Scientist: The target is a polymerase nucleotidyl transferase domain-containing protein from an unclassified Arcobacter, possibly just one domain of it. The site spans a helical patch and neighbouring strands and loops, and the binder is an 89-residue helical miniprotein.

Target: MEKELLNKIKIEKQKLLEDGFKIIGVFGSYATNTQTKDSDIDLLYDIEPTFVKKYAGFEAFSRLSEIKESLQKSLNLKVDISTIDNNSTTFKKYALKDVVYV

Starting binder: SEEELEEMAEKFFNVLRLEARVLGVPPEEDEPMVEALKARIKKLFENGYLPSEEFKKKHKSYSDQILDSKDKEEKRRLLRELLEFIQSQ

Predicted starting complex, target first:
């Protein structure tokens, strides 16, 4: 993965930690360098109790959408964000294997 | 579209699962119950539901009570009450 892109993600990680939103890493095509021009960058995230105290339910849903849009602007890429609580067997098997941690 | 509404409902449900874990109560994995909740959430989005200030306060009150509880069975009961509250909207 490009060093410049990785550095941008690390900067965004620090900014978003203030909200209790924690970027864990990159997975999918950008993590395996198989991305095309149409690929989303897949970001794995978690949240802290401080996030839940600020944003619950619909407010959390709305805030996560705002964070996704902000990341798309900052990275100049289509972004998808996923939590480790994704119960997909495919996600657990492949995402955990090839994560580029930040 | 019907597919877009289903995706939104799935995403919203995943947010509920994420928050339940952070609050210390894993969500139930009963598939019929999960599908019923997703169907209700889809209907809320389809009807253009915007949460009222009273709804947001009640949801936050449940979240705070779950976070503050030291009894896992109480956390499960409070989570069930919250999900029932959401379904009643």
């Amino acid at each position: 993965m490009e060093k410049e892109l990785l550095n941008k993600i690390k900067i965004e990680k620090q900014k978003l930690l203030e909200d209790g939103f924690k970027i864990i890493g990159v997975f999918g095509s950008y993590a395996t360098n198989t991305q095309t021009k149409d690929s989303d960058i897949d970001l794995l995230y978690d949240i802290e109790p401080t996030f839940v105290k600020k944003y619950a339910g619909f407010e959390a849903f709305s805030r996560l959408s705002e964070i996704k849009e902000s990341l798309q602007k900052s990275l100049n890429l289509k972004v998808d964000i996923s939590t480790i609580d994704n119960n997909s067997t495919t996600f657990k098997k492949y995402a955990l294997k090839d994560v580029v941690y930040v | 579209s019907e597919e877009e509404l289903e995706e939104m409902a799935e995403k919203f449900f995943n947010v509920l699962r994420l928050e339940a874990r952070v609050l210390g109560v894993p969500p139930e994995e009963d598939e019929p119950m999960v599908e019923a909740l997703k169907a209700r959430i889809k209907k809320l989005f389809e009807n253009g539901y915007l949460p009222s200030e009273e709804f947001k306060k009640k949801h936050k009150s449940y979240s705070d009570q779950i976070l503050d509880s030291k009894d896992k069975e109480e956390k499960r009961r409070l989570l069930r009450e919250l999900l029932e509250f959401i379904q009643s909207q």

Colleague: The structures and binding changes here all come from computation, not measurement. Each step is compared with the parent, the best design so far.

Scientist: Is weaker binding predicted for E7A/L67M?

Colleague: No, better binding is predicted, and this becomes the parent. Binder position 7, in helix 1, has no steady contact either way. In helix 3, L67 rests against target K53, and the flexible methionine also reaches V52, which may help. Binder K11 also gains a salt bridge to target D80.

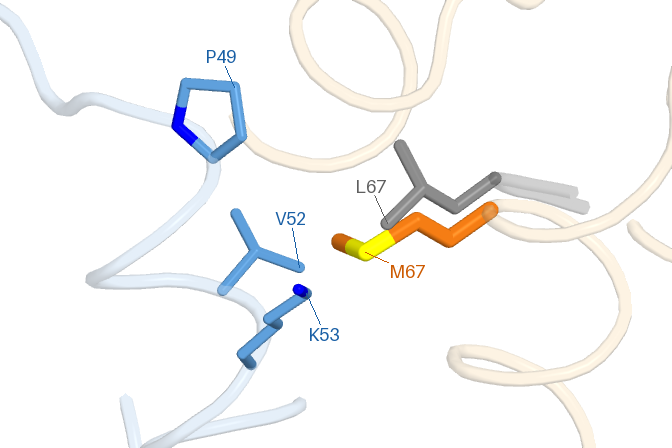
L67M beside target P49, V52 and K53, with the old side chain gray, the new one orange and target residues blue. In every panel, a dashed line is a polar contact in that particular model; a bond that most other predictions lack is treated as absent in the text.

Scientist: If E10M/K60R were the only difference, would predicted binding stay the same?

Colleague: Yes, it is predicted to stay about the same, so the parent stands. Binder position 10 makes no lasting contact. R60, in helix 3, keeps lysine's hydrogen bond to the target K53 backbone and adds one to that of V52, without apparent benefit.

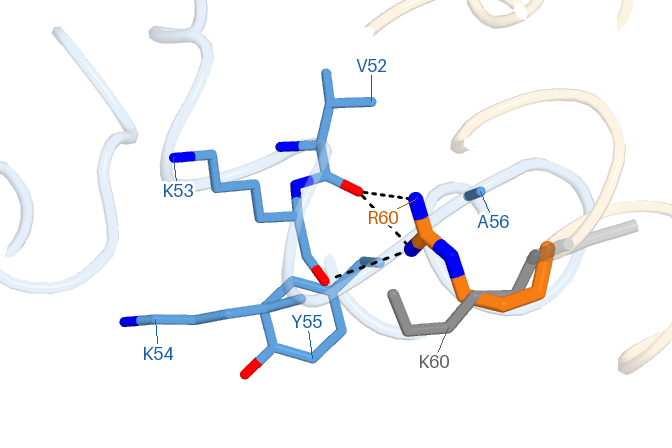
K60R near target V52 and K53.

Scientist: Describe how K11R/R17Q/R21Q/H59Y is modelled to bind.

Colleague: Far more weakly than the parent, in the prediction. Along binder helix 1, R11 lies against target F61 instead of pairing with D80, Q17 loses a hydrogen bond to the D85 backbone, and Q21 gives up salt bridges to D46 and D85. Y59 keeps histidine's contacts, so the lost pairing with acidic residues is the likelier cause.

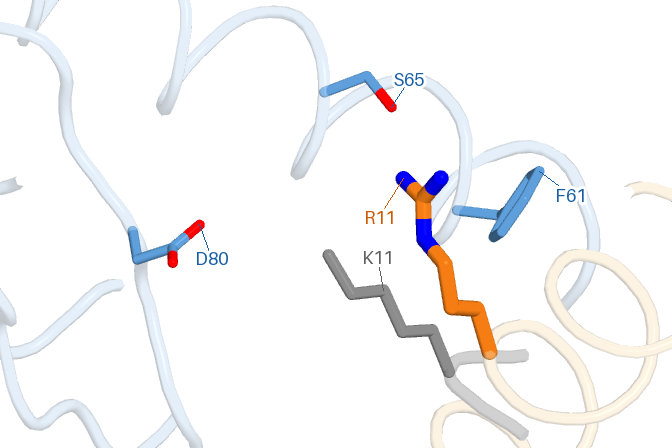
K11R with target F61, S65 and D80.

Scientist: Does F12M/P51A/K56Q/M67H gain computed affinity?

Colleague: No, predicted affinity falls sharply. Binder M12 still meets target G57, F58 and F61, loop residue A51 meets F58, and Q56 meets E59. But H67 loses target V52, and binder Y49 and F55 come away from F58. Smaller side chains may loosen the pocket around that ring.

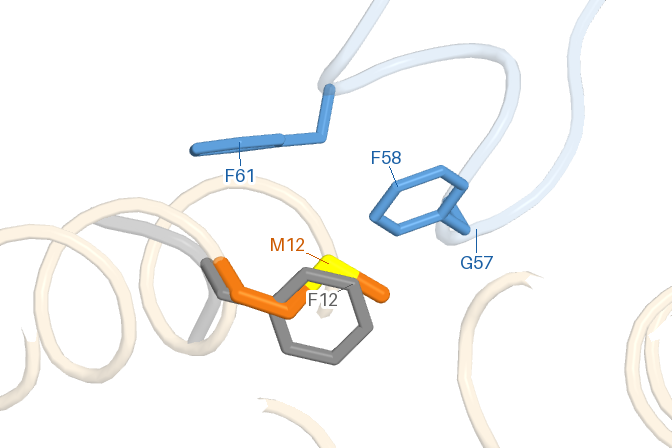
F12M against target G57, F58 and F61.

Scientist: Should we expect N14Q/L16Q/L23W/F45Y to bind less well?

Colleague: Yes, much weaker binding is expected. Binder Q14 picks up target T83, Q16 loses a glancing touch on G57, and W23 stays on V52. Y45, in helix 2, still contacts target F58 and F61, but binder F12 loses G57 and F61. The added hydroxyl may disturb this nonpolar cluster, though no swap is isolated.

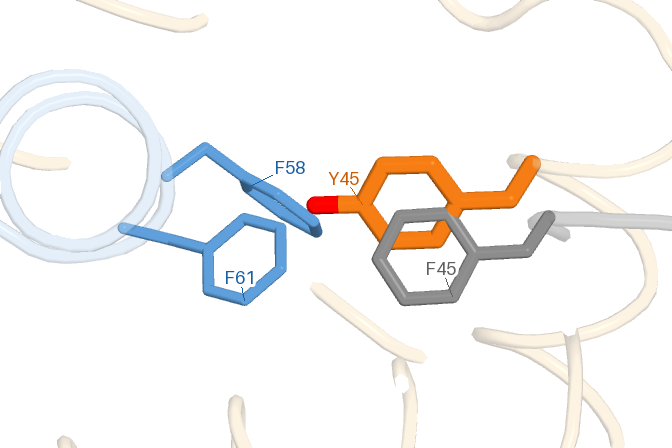
F45Y beside target F58 and F61.

Scientist: With F13Y/V15I/L18S/L50I, would modelled binding be unchanged?

Colleague: No, it is predicted to increase, and all these swaps carry forward. In binder helix 1, I15 extends valine's contact with target L64 to A60 and F61. S18 gives up leucine's contact with target Y45 but hydrogen-bonds to T83 and D85, so a small hydroxyl seems to suit that polar edge. Binder positions 13 and 50 make no steady contact.

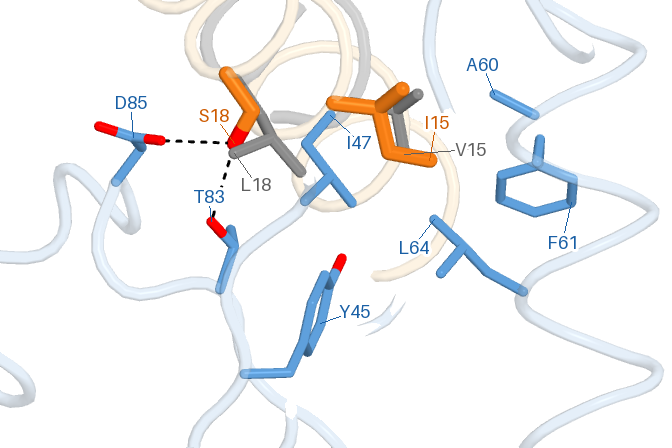
L18S and V15I with target Y45, I47, A60, F61, L64, T83 and D85.

Scientist: How does N14H/V25A/M67W compare?

Colleague: It is modelled to bind more tightly and becomes the parent. Binder H14 trades a hydrogen bond to the target N87 backbone for contact with T83, keeping N86. W67 covers target P49 as well as K53, while binder loop position 25 has no steady partner. The rings plausibly bury more surface.

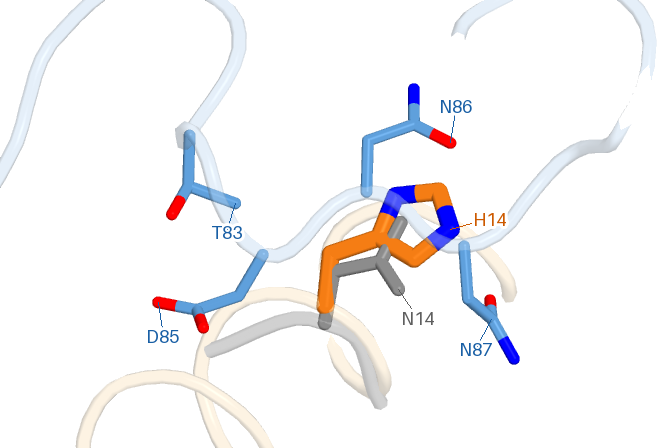
N14H near target T83, N86 and N87.

Scientist: Is H14N/S18N/F45I/H59S a predicted affinity gain?

Colleague: No, the prediction is a large loss, with no reliable placement of the binder. In the parent, H14 and S18 engage the target around T83, F45 lies against F58 and F61, and H59 touches A56. Asparagine may crowd position 18, or isoleucine underfill 45, but the new contacts are unknown.

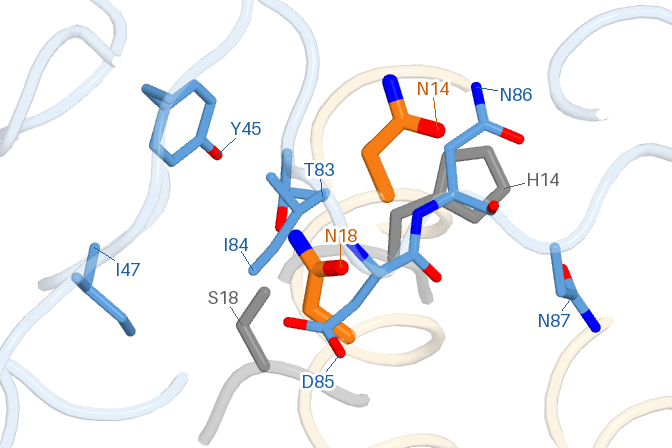
S18N and H14N, laid onto the parent's pose, near target T83, D85 and N86.

Scientist: Is F12A/Y13F/F55V expected to bind less well?

Colleague: Yes, far weaker binding is predicted, and its position on the target is uncertain. Binder F12 and F55 both press on target F58 in the parent, so shrinking them probably leaves a cavity. F13 merely restores a starting residue that had no steady contact.

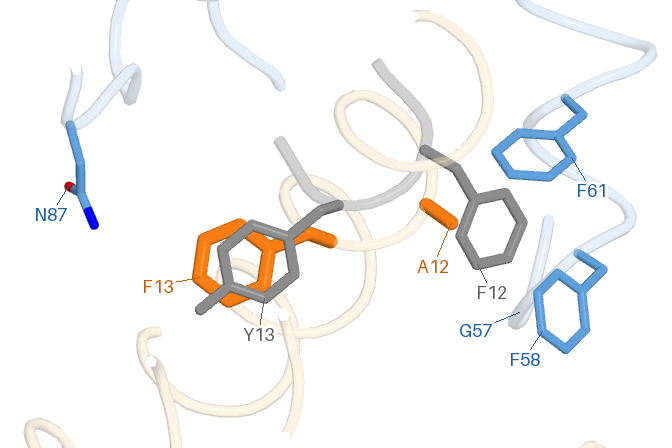
F12A and Y13F with target G57, F58, F61 and N87.

Scientist: Would K11M/F12W/P51F leave predicted binding as it is?

Colleague: No, computed binding drops steeply. Binder M11 contacts target F61 and L64, sacrificing lysine's salt bridge to D80 and hydrogen bond to the I81 backbone. W12 keeps only target F61, F51 stays on F58, and binder E19 loses A56 and G57. Extra nonpolar bulk seems a poor substitute for those interactions.

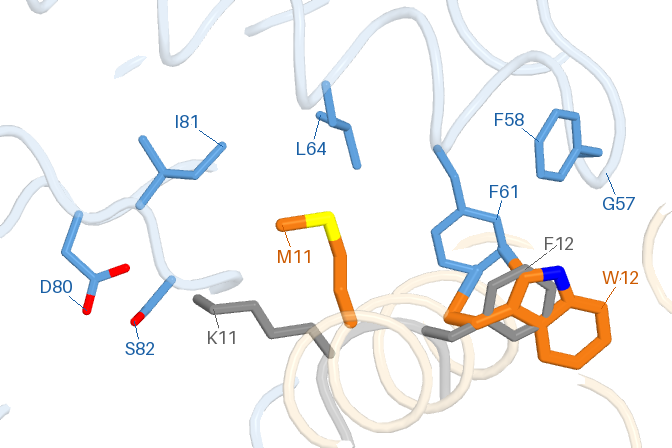
K11M and F12W with target F58, F61, L64, D80 and I81.

Scientist: Describe the modelled binding of F12L/H14Y/E19Y/P51L.

Colleague: It is predicted to be much weaker, with no dependable bound arrangement. Binder F12 and P51 flank target F58 in the parent, H14 sits on T83 and N86, and E19 hydrogen-bonds to the G57 backbone. The swaps could upset any of these.

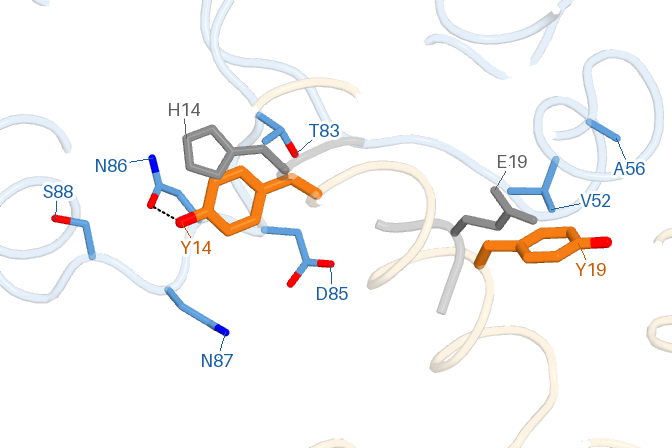
H14Y and E19Y near target A56, T83 and N86.

Scientist: Is M8S/K11T/F12I/P51L expected to raise affinity?

Colleague: No, it greatly reduces modelled affinity. Binder S8 still touches target F61, and L51 still touches F58. But T11 loses target D80 and I81, while I12 and binder E19 both lose G57. Threonine is short and uncharged, and branched isoleucine may fit less well than a flat ring.

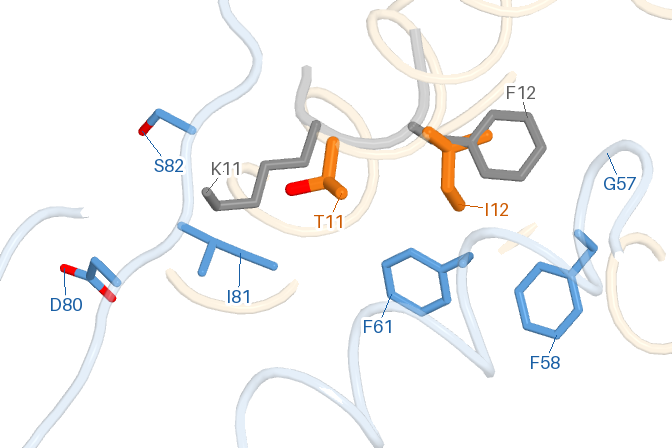
F12I and K11T with target G57, F58, F61, D80 and I81.

Scientist: Is weaker binding expected for I15Y/L23K/P51D/S63K?

Colleague: Yes, far weaker binding is expected, and no trustworthy complex emerges. In the parent, I15 contacts target F61 and L64, L23 meets V52, P51 meets F58, and S63 grazes A56. Putting charges beside nonpolar groups, or a bulky ring at 15, is plausibly costly.

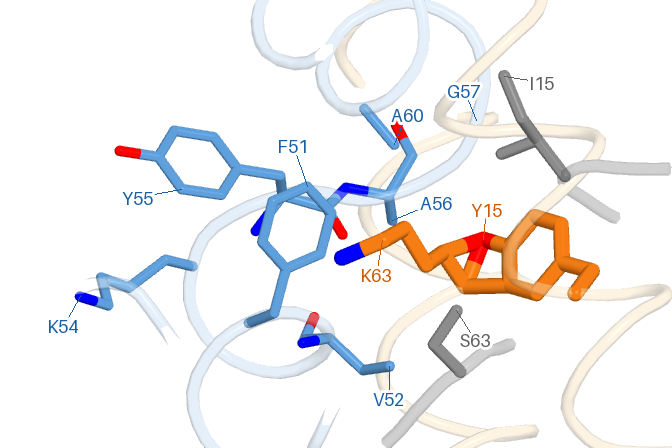
I15Y and S63K, laid onto the parent's pose, near target A56, G57 and A60.

Scientist: With only H14F/R17Y/V22I/K56Y changed, would computed binding hold steady?

Colleague: No, it is predicted to decrease greatly, and the docking is uncertain. The swaps replace binder H14 and R17 beside the target's polar D85 to N87 loop, V22 against I47, P49 and V52, and K56 beside E59. Lost polarity or crowding might be responsible; the contacts cannot tell us.

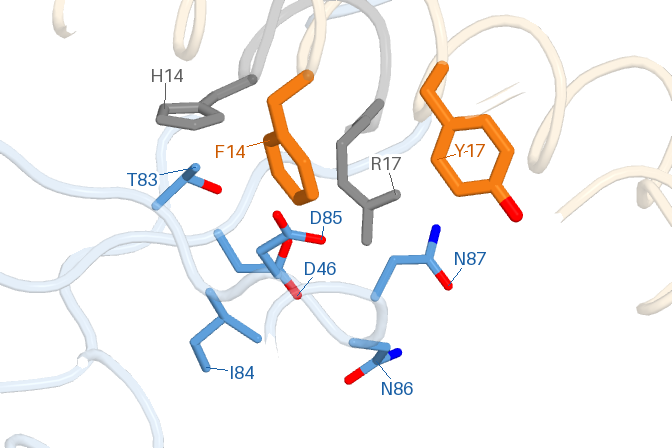
H14F and R17Y near target T83, D85, N86 and N87.

Scientist: How is I15V/R17A/S18L/V34A expected to bind?

Colleague: More weakly than the parent, by prediction. Binder V15 loses target F61, and A17 loses D85 and N87. L18 regains target Y45 but cannot make serine's hydrogen bonds to T83 and D85. Position 34, in binder helix 2, has no steady contact. This supports the earlier reading of 15 and 18 without separating them.

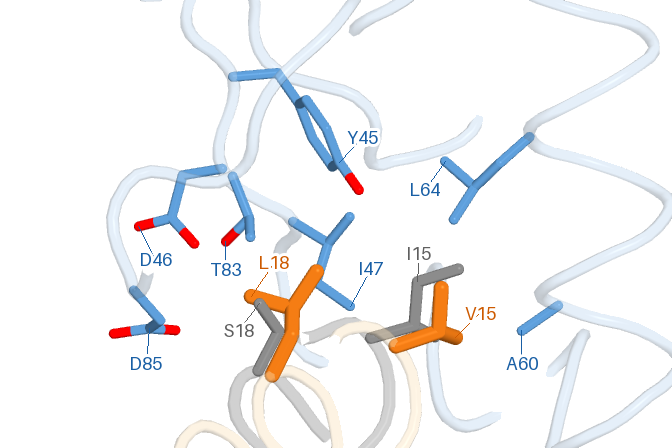
S18L and I15V with target Y45, I47, A60, L64, T83 and D85.

Scientist: Is H14N/E19M/D64E/W67M a gain in predicted affinity?

Colleague: No, computed affinity goes down. Binder N14 regains the target N87 backbone but loses T83. M19 exchanges target A56 and the G57 hydrogen bond for I47 and V52, while M67 lets go of P49 and K53. Binder position 64 has no steady contact either way. The losses apparently outweigh the gains.

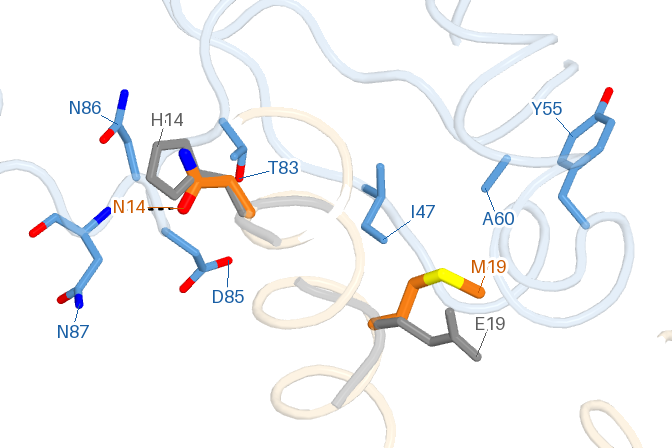
E19M and H14N near target I47, T83, N86 and N87.

Scientist: Which design comes out best overall?

Colleague: The one carrying E7A/F13Y/N14H/V15I/L18S/V25A/L50I/L67W. It is predicted to bind far better than the start, with a confidently modelled interface.

Its sequence: SEEELEAMAEKFYHILRSEARVLGAPPEEDEPMVEALKARIKKLFENGYIPSEEFKKKHKSYSDQIWDSKDKEEKRRLLRELLEFIQSQ

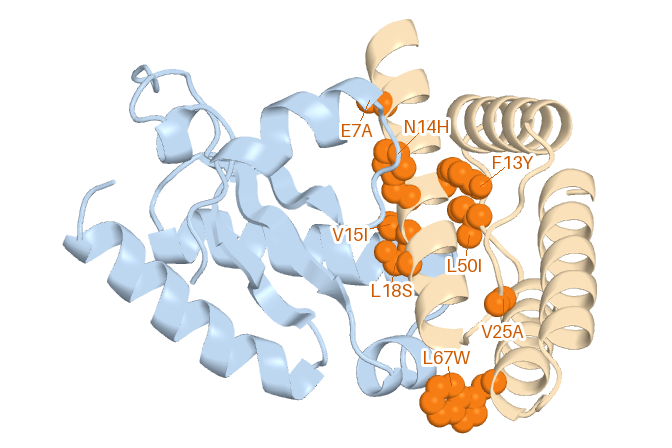
The final complex, with the target pale blue, the binder pale orange and side chains that differ from the start as orange spheres.

Scientist: What does this target want from a binder?

Colleague: Since the swaps come in groups, individual roles are inferences. The predictions favor a snug, largely nonpolar cradle for target F58 and F61, built from binder F12, I15, F45, Y49, P51 and F55. They favor positive K11 and R21 facing target D80, D46 and D85, with binder H14, R17 and a small hydroxyl at 18 along the target's polar stretch from T83 to N87. They also favor binder E19 bonding to the target G57 backbone, nonpolar V22 and L23 against V52, and a broad ring at 67 over P49 and K53. They argue against replacing binder F12 or P51, putting charge in the cradle, or giving up the salt bridges and hydrogen bonds beside it.